Nanobody variants against a bacterial DUF503 domain-containing protein

The starting design is a 124-residue nanobody that lays its CDR3 loop along a strand of the target, a bacterial DUF503 domain-containing protein, and against a neighbouring helix. CDR1, CDR2 and part of the framework cover an adjoining patch.

Target sequence: MVVGVLKLRFRLFGVASLKEKRKVVKGIIGRIQTHFQAAAAETDLNDLHQSAEVGVTIVGNDARLINSRLDKIVDAVEAWGLAVITESEMEIIHL

Starting design: EVQLVESGGGVVQPGGSLRLSCAASGFTFRRATMYWYRQAAGIERELIASIRASGRTFYVDSVKGRFTISRDNSENTMYLQMNSLRAEDTGLYYCAALVRRFGFSGIKHDRPYWGQGTLVTVSS

The two are predicted to dock like this:
Amino acid sequence: MVVGVLKLRFRLFGVASLKEKRKVVKGIIGRIQTHFQAAAAETDLNDLHQSAEVGVTIVGNDARLINSRLDKIVDAVEAWGLAVITESEMEIIHL
Amino acid sequence: EVQLVESGGGVVQPGGSLRLSCAASGFTFRRATMYWYRQAAGIERELIASIRASGRTFYVDSVKGRFTISRDNSENTMYLQMNSLRAEDTGLYYCAALVRRFGFSGIKHDRPYWGQGTLVTVSS
């Protein structure tokens, strides 16, 4: 069993409150789930209105395919332009 | 070796203009997200503008409409055109790059690389 983990950190622009931030972050998460059928959630920086961390996971049996899918998720999030990616981290875990 | 070298800083009067440059080397420039950060004395470094590989841009509200970020992939150079400068724009301006690695790896960690900064002083 192979698990792919992706962690993205964002800077948000034009966000004045935690309520506005959560709307943007939910939008990013929802698009990831819909377009890639991946699990996604906000995983840190919850109390900051101009920053966010989103975690993404996918499971399968092919490490190279999982790596390629996670790279495509990063490309899509970049293209959507809802927030600015400031850091990304990816790990492939064999169980 | 990744290198980012800022230039174009200087002293300018309020209402004036400056154009900052960031010359990049040691990575695939056309695939990187590029950033301008600003640091005023006694304040943490703040992100003020970014430009993606696609050319899409973001600006903080305090510079929107006055600053224009751009990139020239043939020259591996990013620019910041700063118009209608104000005293509060005074600070050290840093170029940064988020360099993404592609291909198979068991672990990837993409963090920004930083330049040394160029000083902008807006004074009457």
């Amino acid at each position: 069993m192979v698990v792919g983990v992706l962690k993205l950190r964002f800077r948000l622009f034009g966000v004045a409150s935690l309520k506005e931030k959560r709307k943007v972050v939910k939008g990013i998460i929802g698009r990831i789930q819909t377009h890639f059928q991946a699990a996604a959630a906000e995983t840190d920086l919850n109390d900051l209105h101009q920053s966010a961390e989103v975690g993404v996971t996918i499971v399968g049996n092919d490490a190279r395919l999982i790596n390629s899918r996670l790279d495509k998720i990063v490309d899509a999030v970049e293209a959507w332009g809802l927030a600015v990616i400031t850091e990304s981290e990816m790990e492939i875990i064999h169980l | 070796e990744v290198q980012l070298v800022e230039s174009g800083g200087g002293v300018v009067q309020p209402g004036g203009s400056l154009r900052l440059s960031c010359a990049a080397s040691g990575f695939t420039f056309r695939r990187a997200t590029m950033y301008w950060y600003r640091q005023a004395a006694g304040i943490e470094r703040e992100l003020i503008a970014s430009i993606r590989a696609s050319g899409r841009t973001f600006y903080v509200d305090s510079v929107k409409g006055r600053f224009t970020i751009s990139r020239d992939n043939s020259e591996n150079t990013m620019y910041l055109q700063m118009n209608s400068l104000r005293a509060e724009d005074t600070g050290l301006y840093y170029c940064a790059a988020l360099v993404r690695r592609f291909g198979f790896s068991g672990i990837k960690h993409d963090r920004p690389y930083w330049g040394q900064g160029t000083l902008v002083t807006v004074s009457s």

Numbering is sequential along each chain and follows no antibody scheme. Binder residues Gly106, Lys108 and Asp110 pair backbone to backbone with the strand, while binder Arg100 and Phe104 meet the helix, which carries the target's acidic Asp71, Asp75 and Glu78. All structures and effects here come from computation, not experiment. Each variant makes swaps in the template, the best binder so far, and is compared with it.

The variant with Arg52 to Trp and Arg100 to Ala underperforms the template in predicted binding. It has no reliable pose, but Ala cannot keep Arg100's salt bridges to target Asp71 and Asp75, and Trp may forfeit Arg52's hydrogen bonds to the target backbone.

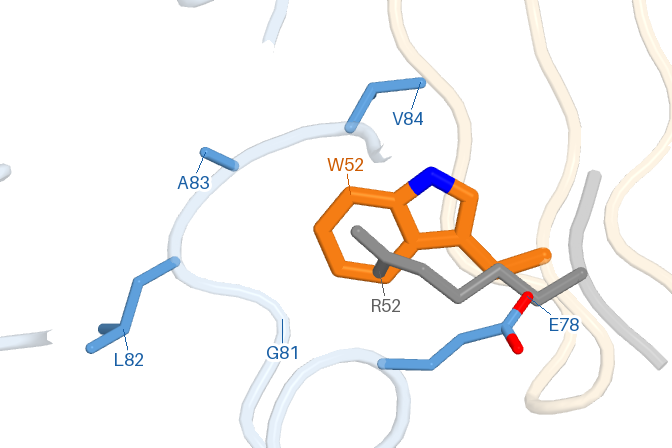
Arg52 to Trp near target Glu78, Ala83 and Val84, with the old side chain gray, the new one orange and target residues blue. Only one of the repeated predictions is pictured each time, with dashes for its possible hydrogen bonds; only those that persist from model to model count as bonds in the text.

After Arg56 to Tyr, Phe102 to His and Ile107 to Lys, the binder is expected to hold on about as tightly as the template, which stays. Arg56's hydrogen bonds to the target backbone go, while His102 gains one to target Asp75, perhaps in compensation. Lys107 rests against target Glu91 as Ile did.

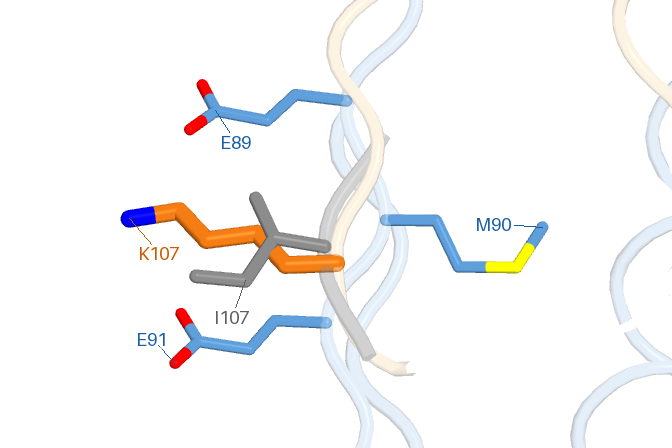
Ile107 to Lys beside target Glu89, Met90 and Glu91.

Relative to the template, Thr33 to Arg with Arg56 to Tyr makes the modelled interaction weaker. The pose is uncertain. Since Tyr56 is tolerated in the previous variant, suspicion falls on replacing the small Thr33, which hydrogen-bonds to target Glu78, with a much longer side chain.

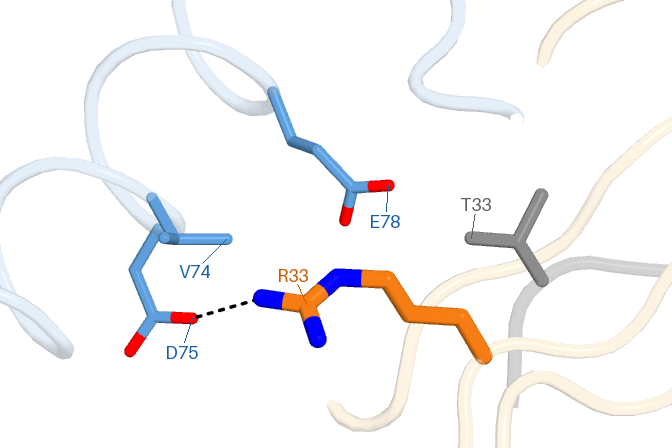
Thr33 to Arg near target Val74, Asp75 and Glu78.

Where Phe102 to Leu and His109 to Asn are made, predicted affinity is preserved, and the template is kept. Phe102 only grazes target Asp75, and Leu finds no lasting partner. Asn109 gives up the histidine's hydrogen bond to target Glu87, suggesting that this bond is dispensable.

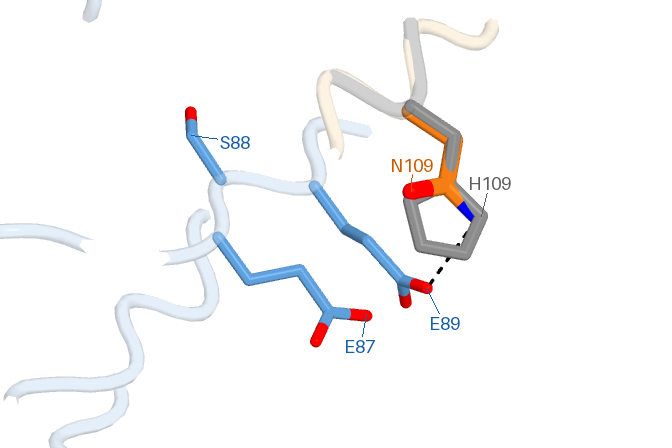
His109 to Asn beside target Glu87, Ser88 and Glu89.

The variant with Arg100 to Tyr, Phe104 to Tyr and Ser105 to Asn underperforms the template in computed binding. Its contacts are unresolved. Removing Arg100's charge beside the acidic helix is a plausible cost, as is adding a hydroxyl where Phe104 lies against target Ala63, Arg64 and Asn67.

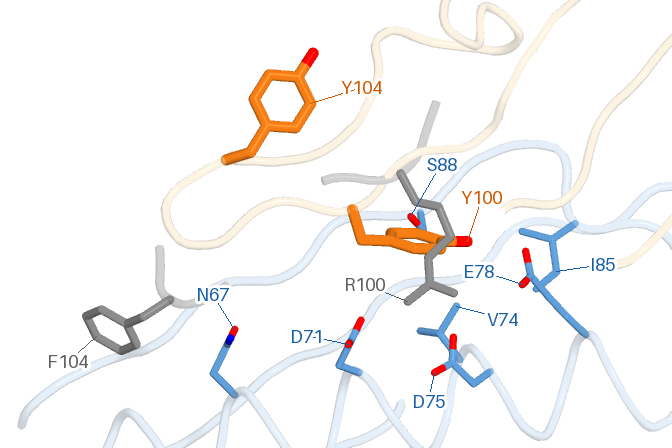
Arg100 to Tyr and Phe104 to Tyr, with target residues including Asn67, Asp71 and Asp75.

After Tyr59 to Phe and Asp110 to Leu, the binder is predicted to hold on more loosely than the template does. Tyr59 only brushes target Phe13, whereas Asp110 hydrogen-bonds to target Ser88 within the strand pairing. That makes Leu110 the likelier cause, though no dependable structure confirms it.

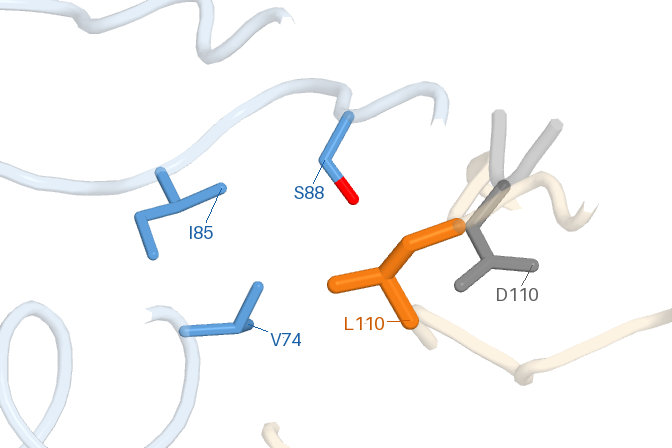
Asp110 to Leu near target Val74, Ile85 and Ser88.

Relative to the template, Gly103 to Leu, Lys108 to Arg and His109 to Asn weaken the computed interaction. In the template, Gly103's backbone bonds to target Asn67 and Lys108 pairs with target Asp71. The new arrangement is unclear, but Leu may restrict a loop shape that glycine allows.

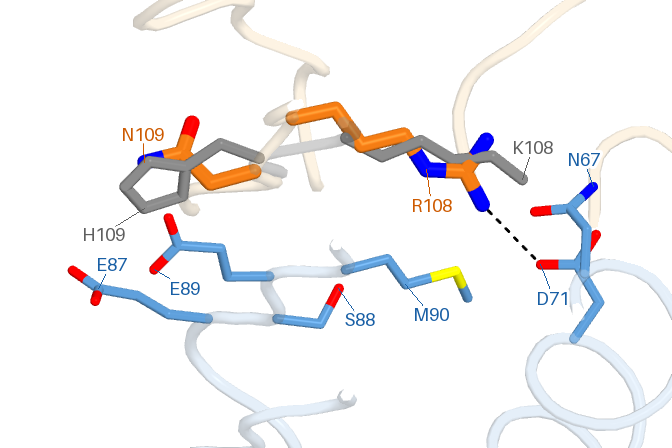
Lys108 to Arg and His109 to Asn, with target residues including Asp71, Glu87 and Met90.

With Phe104 to Tyr and Arg111 to His, predicted affinity slips. The binder cannot be placed with confidence. His, being shorter and mostly neutral, probably loses Arg111's salt bridge to target Glu87, and the Tyr104 hydroxyl may fit poorly against the helix.

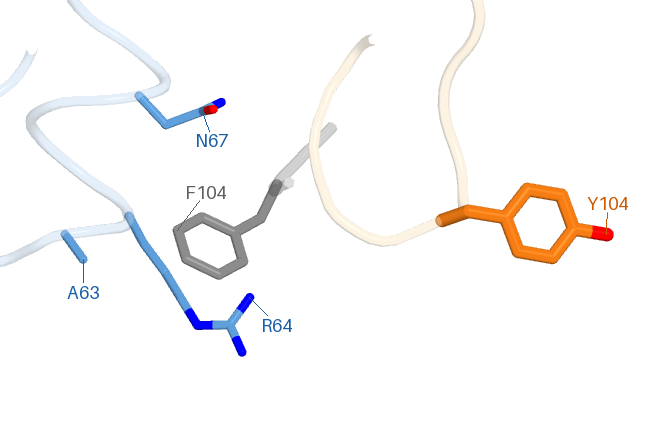
Phe104 to Tyr, laid onto the template's pose, near target Ala63, Arg64 and Asn67.

The variant with Ser50 to Arg and Phe104 to Asp falls short of the template in modelled binding. No clear pose emerges. Asp removes the ring that covers the target helix, and Arg may crowd the spot where the small Ser50 just reaches target Val84.

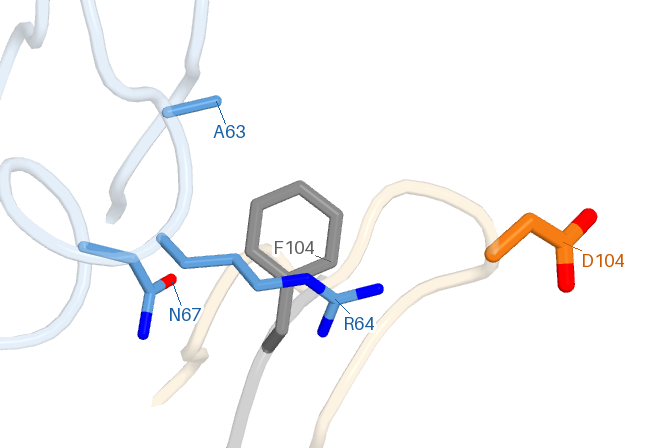
Phe104 to Asp, laid onto the template's pose, near target Ala63, Arg64 and Asn67.

After Tyr35 to Ile and Arg100 to Asn, the expected hold on the target is looser than the template's. Although the geometry is unsettled, Ile cannot reproduce Tyr35's hydrogen bond to the backbone of target Ile85, and neutral Asn cannot form Arg100's salt bridges.

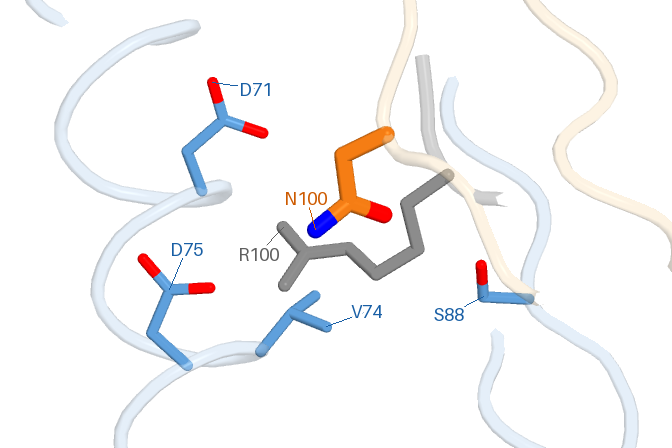
Arg100 to Asn near target Asp71, Val74 and Asp75.

Relative to the template, Leu98 to Gln with Ile107 to Trp makes the predicted interaction weaker. Gln puts a polar group where Leu98 meets the hydrophobic target Ile85, and Trp adds bulk beside target Glu91. Either could be responsible, and there is no trustworthy pose to consult.

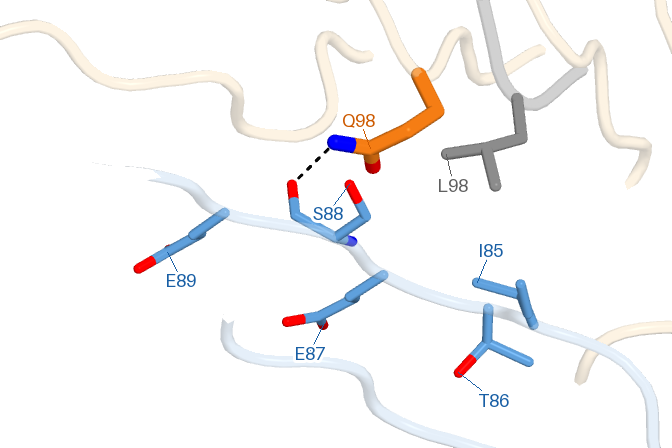
Leu98 to Gln beside the target strand from Ile85 to Glu89.

Where Phe102 to Arg and Gly106 to Tyr are made, predicted affinity climbs sharply. Arg102 turns a marginal contact with target Asp75 into a salt bridge. Tyr106 keeps the backbone bond to target Ile92, lays its ring against target Ala63, Ile92 and His94, and hydrogen-bonds to that histidine. Both swaps plausibly help, despite binder Tyr35 losing its contact with target Val84. This variant becomes the template.

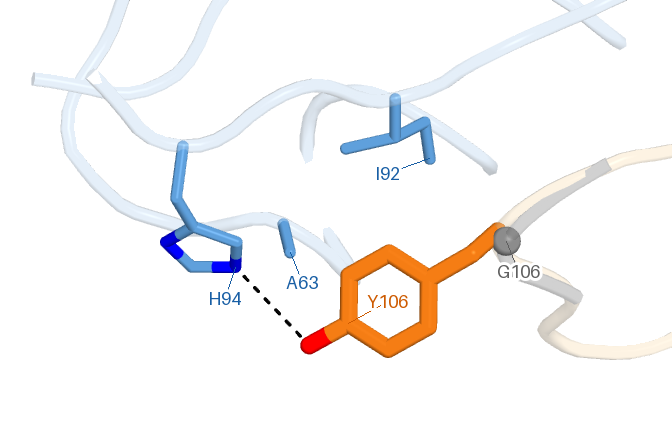
Gly106 to Tyr near target Ala63, Ile92 and His94.

The variant with Gly103 to Asp and His109 to Ile underperforms the new template by a wide margin in computed binding. Its placement is uncertain. Asp103 may distort the loop at target Asn67 or be repelled by the acidic helix, while Ile109 sets a nonpolar group beside target Glu87 and Glu89.

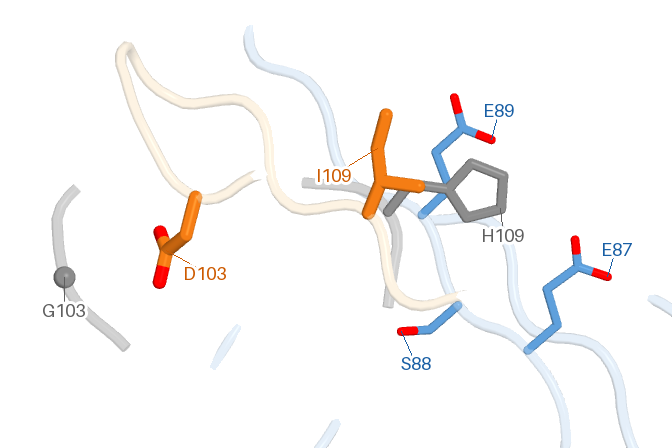
His109 to Ile and Gly103 to Asp, with target Glu87, Ser88 and Glu89.

After Phe58 to Trp, Phe104 to Val and Lys108 to Tyr, the binder is predicted to hold on far more loosely than the template does. With no firm pose, the reasons are inferred: Tyr cannot keep Lys108's salt bridge to target Asp71, Val covers less of the helix, and Trp may crowd target Phe13 and Val84.

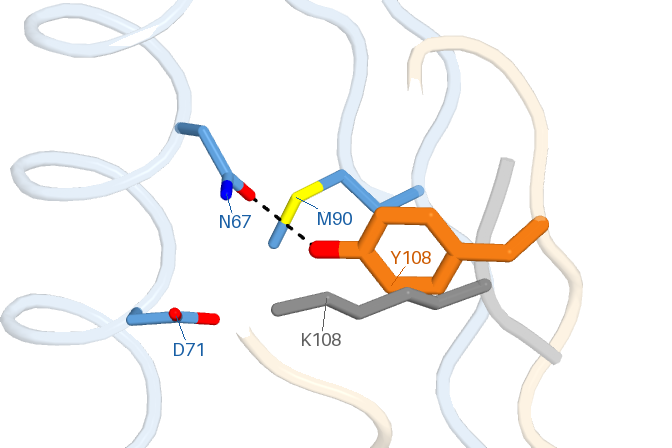
Lys108 to Tyr near target Asn67, Asp71 and Met90.

Relative to the template, Tyr106 to Asp with Lys108 to Arg weakens the modelled interaction. Arg108 reproduces the lysine's contacts with target Asp71 and Met90. Asp106 retains only the backbone bond to target Ile92, so losing the ring's packing and the bond to target His94 is the likelier cause.

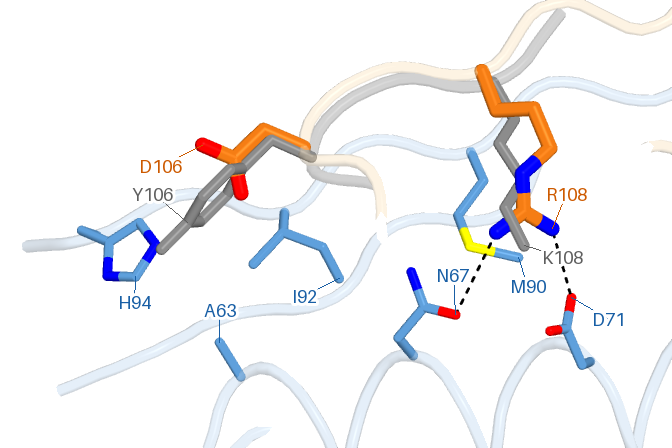
Lys108 to Arg and Tyr106 to Asp, with target residues including Asp71, Ile92 and His94.

With Arg52 to Leu, Phe58 to Val and Ser105 to Thr, computed affinity climbs, and all three swaps enter the template. Leu52 drops a hydrogen bond to the backbone of target Ala83, Val58 keeps target Phe13 but loses target Val84, and Thr105 bonds to target Asn67 as Ser did. Binder Arg56 gains a bond to target Gly81, while binder Gly103 loses its bond to target Asn67. These contacts do not readily explain the gain.

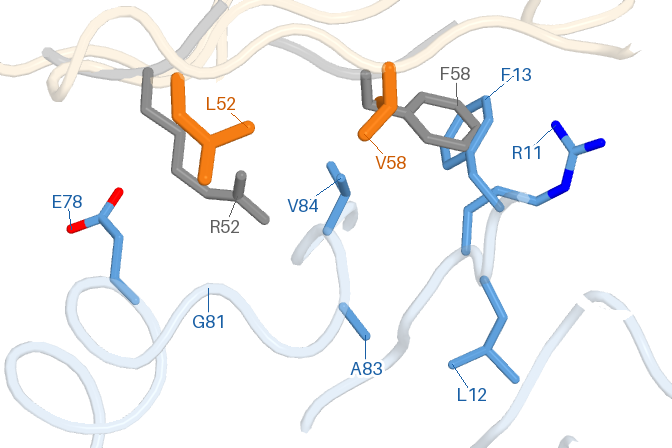
Arg52 to Leu and Phe58 to Val, with target residues including Phe13, Gly81 and Val84.

The variant with Tyr59 to Asn and Phe104 to Ser greatly underperforms the template in predicted binding. Binder position 59 stays peripheral, but Ser104 abandons the ring's contacts with target Ala63 and Arg64 and scarcely reaches target Asn67. Nearby hydrogen bonds rearrange, and binder Tyr106 loses target His94, suggesting that Phe104 also steadies the loop.

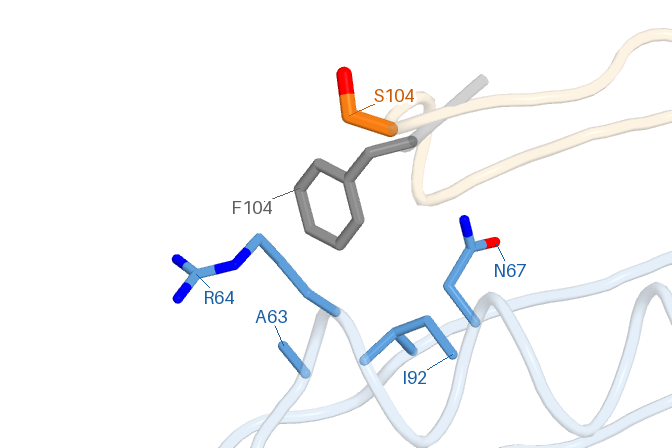
Phe104 to Ser near target Ala63, Arg64, Asn67 and Ile92.

After Val58 to Phe and His109 to Lys, the binder is expected to hold on more tightly than the template does, and both swaps are kept. The restored Phe58 again spans target Phe13 and Val84, and binder Asp110 settles against target Ser88. Lys109 loses the histidine's contacts with target Glu87 but stays against target Glu89, where its charge may help even without a salt bridge.

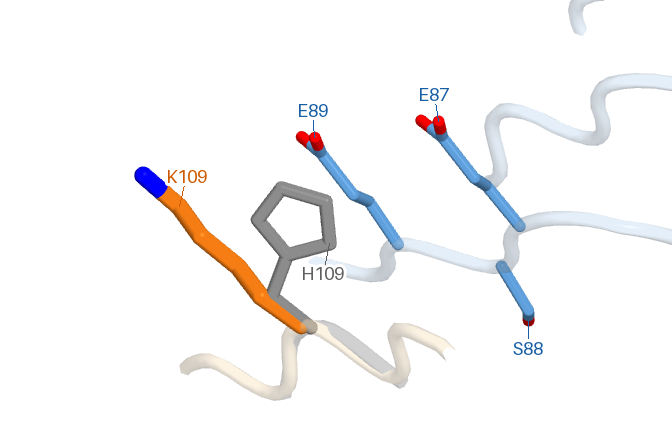
His109 to Lys beside target Glu87, Ser88 and Glu89.

This variant is the best overall and is predicted to bind far better than the start, with a confidently modelled interface. It carries Arg52 to Leu, Phe102 to Arg, Ser105 to Thr, Gly106 to Tyr and His109 to Lys.

Final design: EVQLVESGGGVVQPGGSLRLSCAASGFTFRRATMYWYRQAAGIERELIASILASGRTFYVDSVKGRFTISRDNSENTMYLQMNSLRAEDTGLYYCAALVRRRGFTYIKKDRPYWGQGTLVTVSS

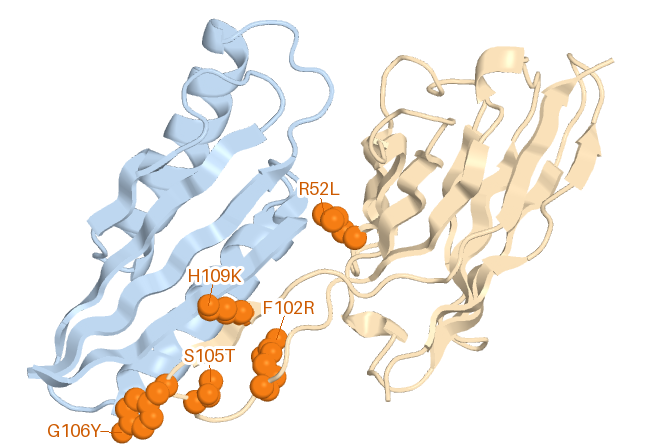
The final complex, with the target pale blue, the binder pale orange and side chains that differ from the start as orange spheres.

The predictions favor a CDR3 whose backbone pairs with target Ser88, Met90 and Ile92, and whose aromatic side chains cover the surface nearby: Phe104 on the helix and Tyr106 against target Ile92 and His94. They also favor positive charge facing the target's acids, with binder Arg100, Arg102 and Lys108 along the helix and Lys109 and Arg111 along the strand. Hydrophobic binder residues Phe58 and Leu98 suit target Phe13, Val84 and Ile85, supported by hydrogen bonds from binder Thr33 and Tyr35.

Because every variant combines swaps, these preferences are inferences. The most consistent advice is to avoid replacing binder Phe104, neutralizing Arg100 or adding a side chain at Gly103. Variants with Asp at binder position 103, 104 or 106 also fare worse in the predictions.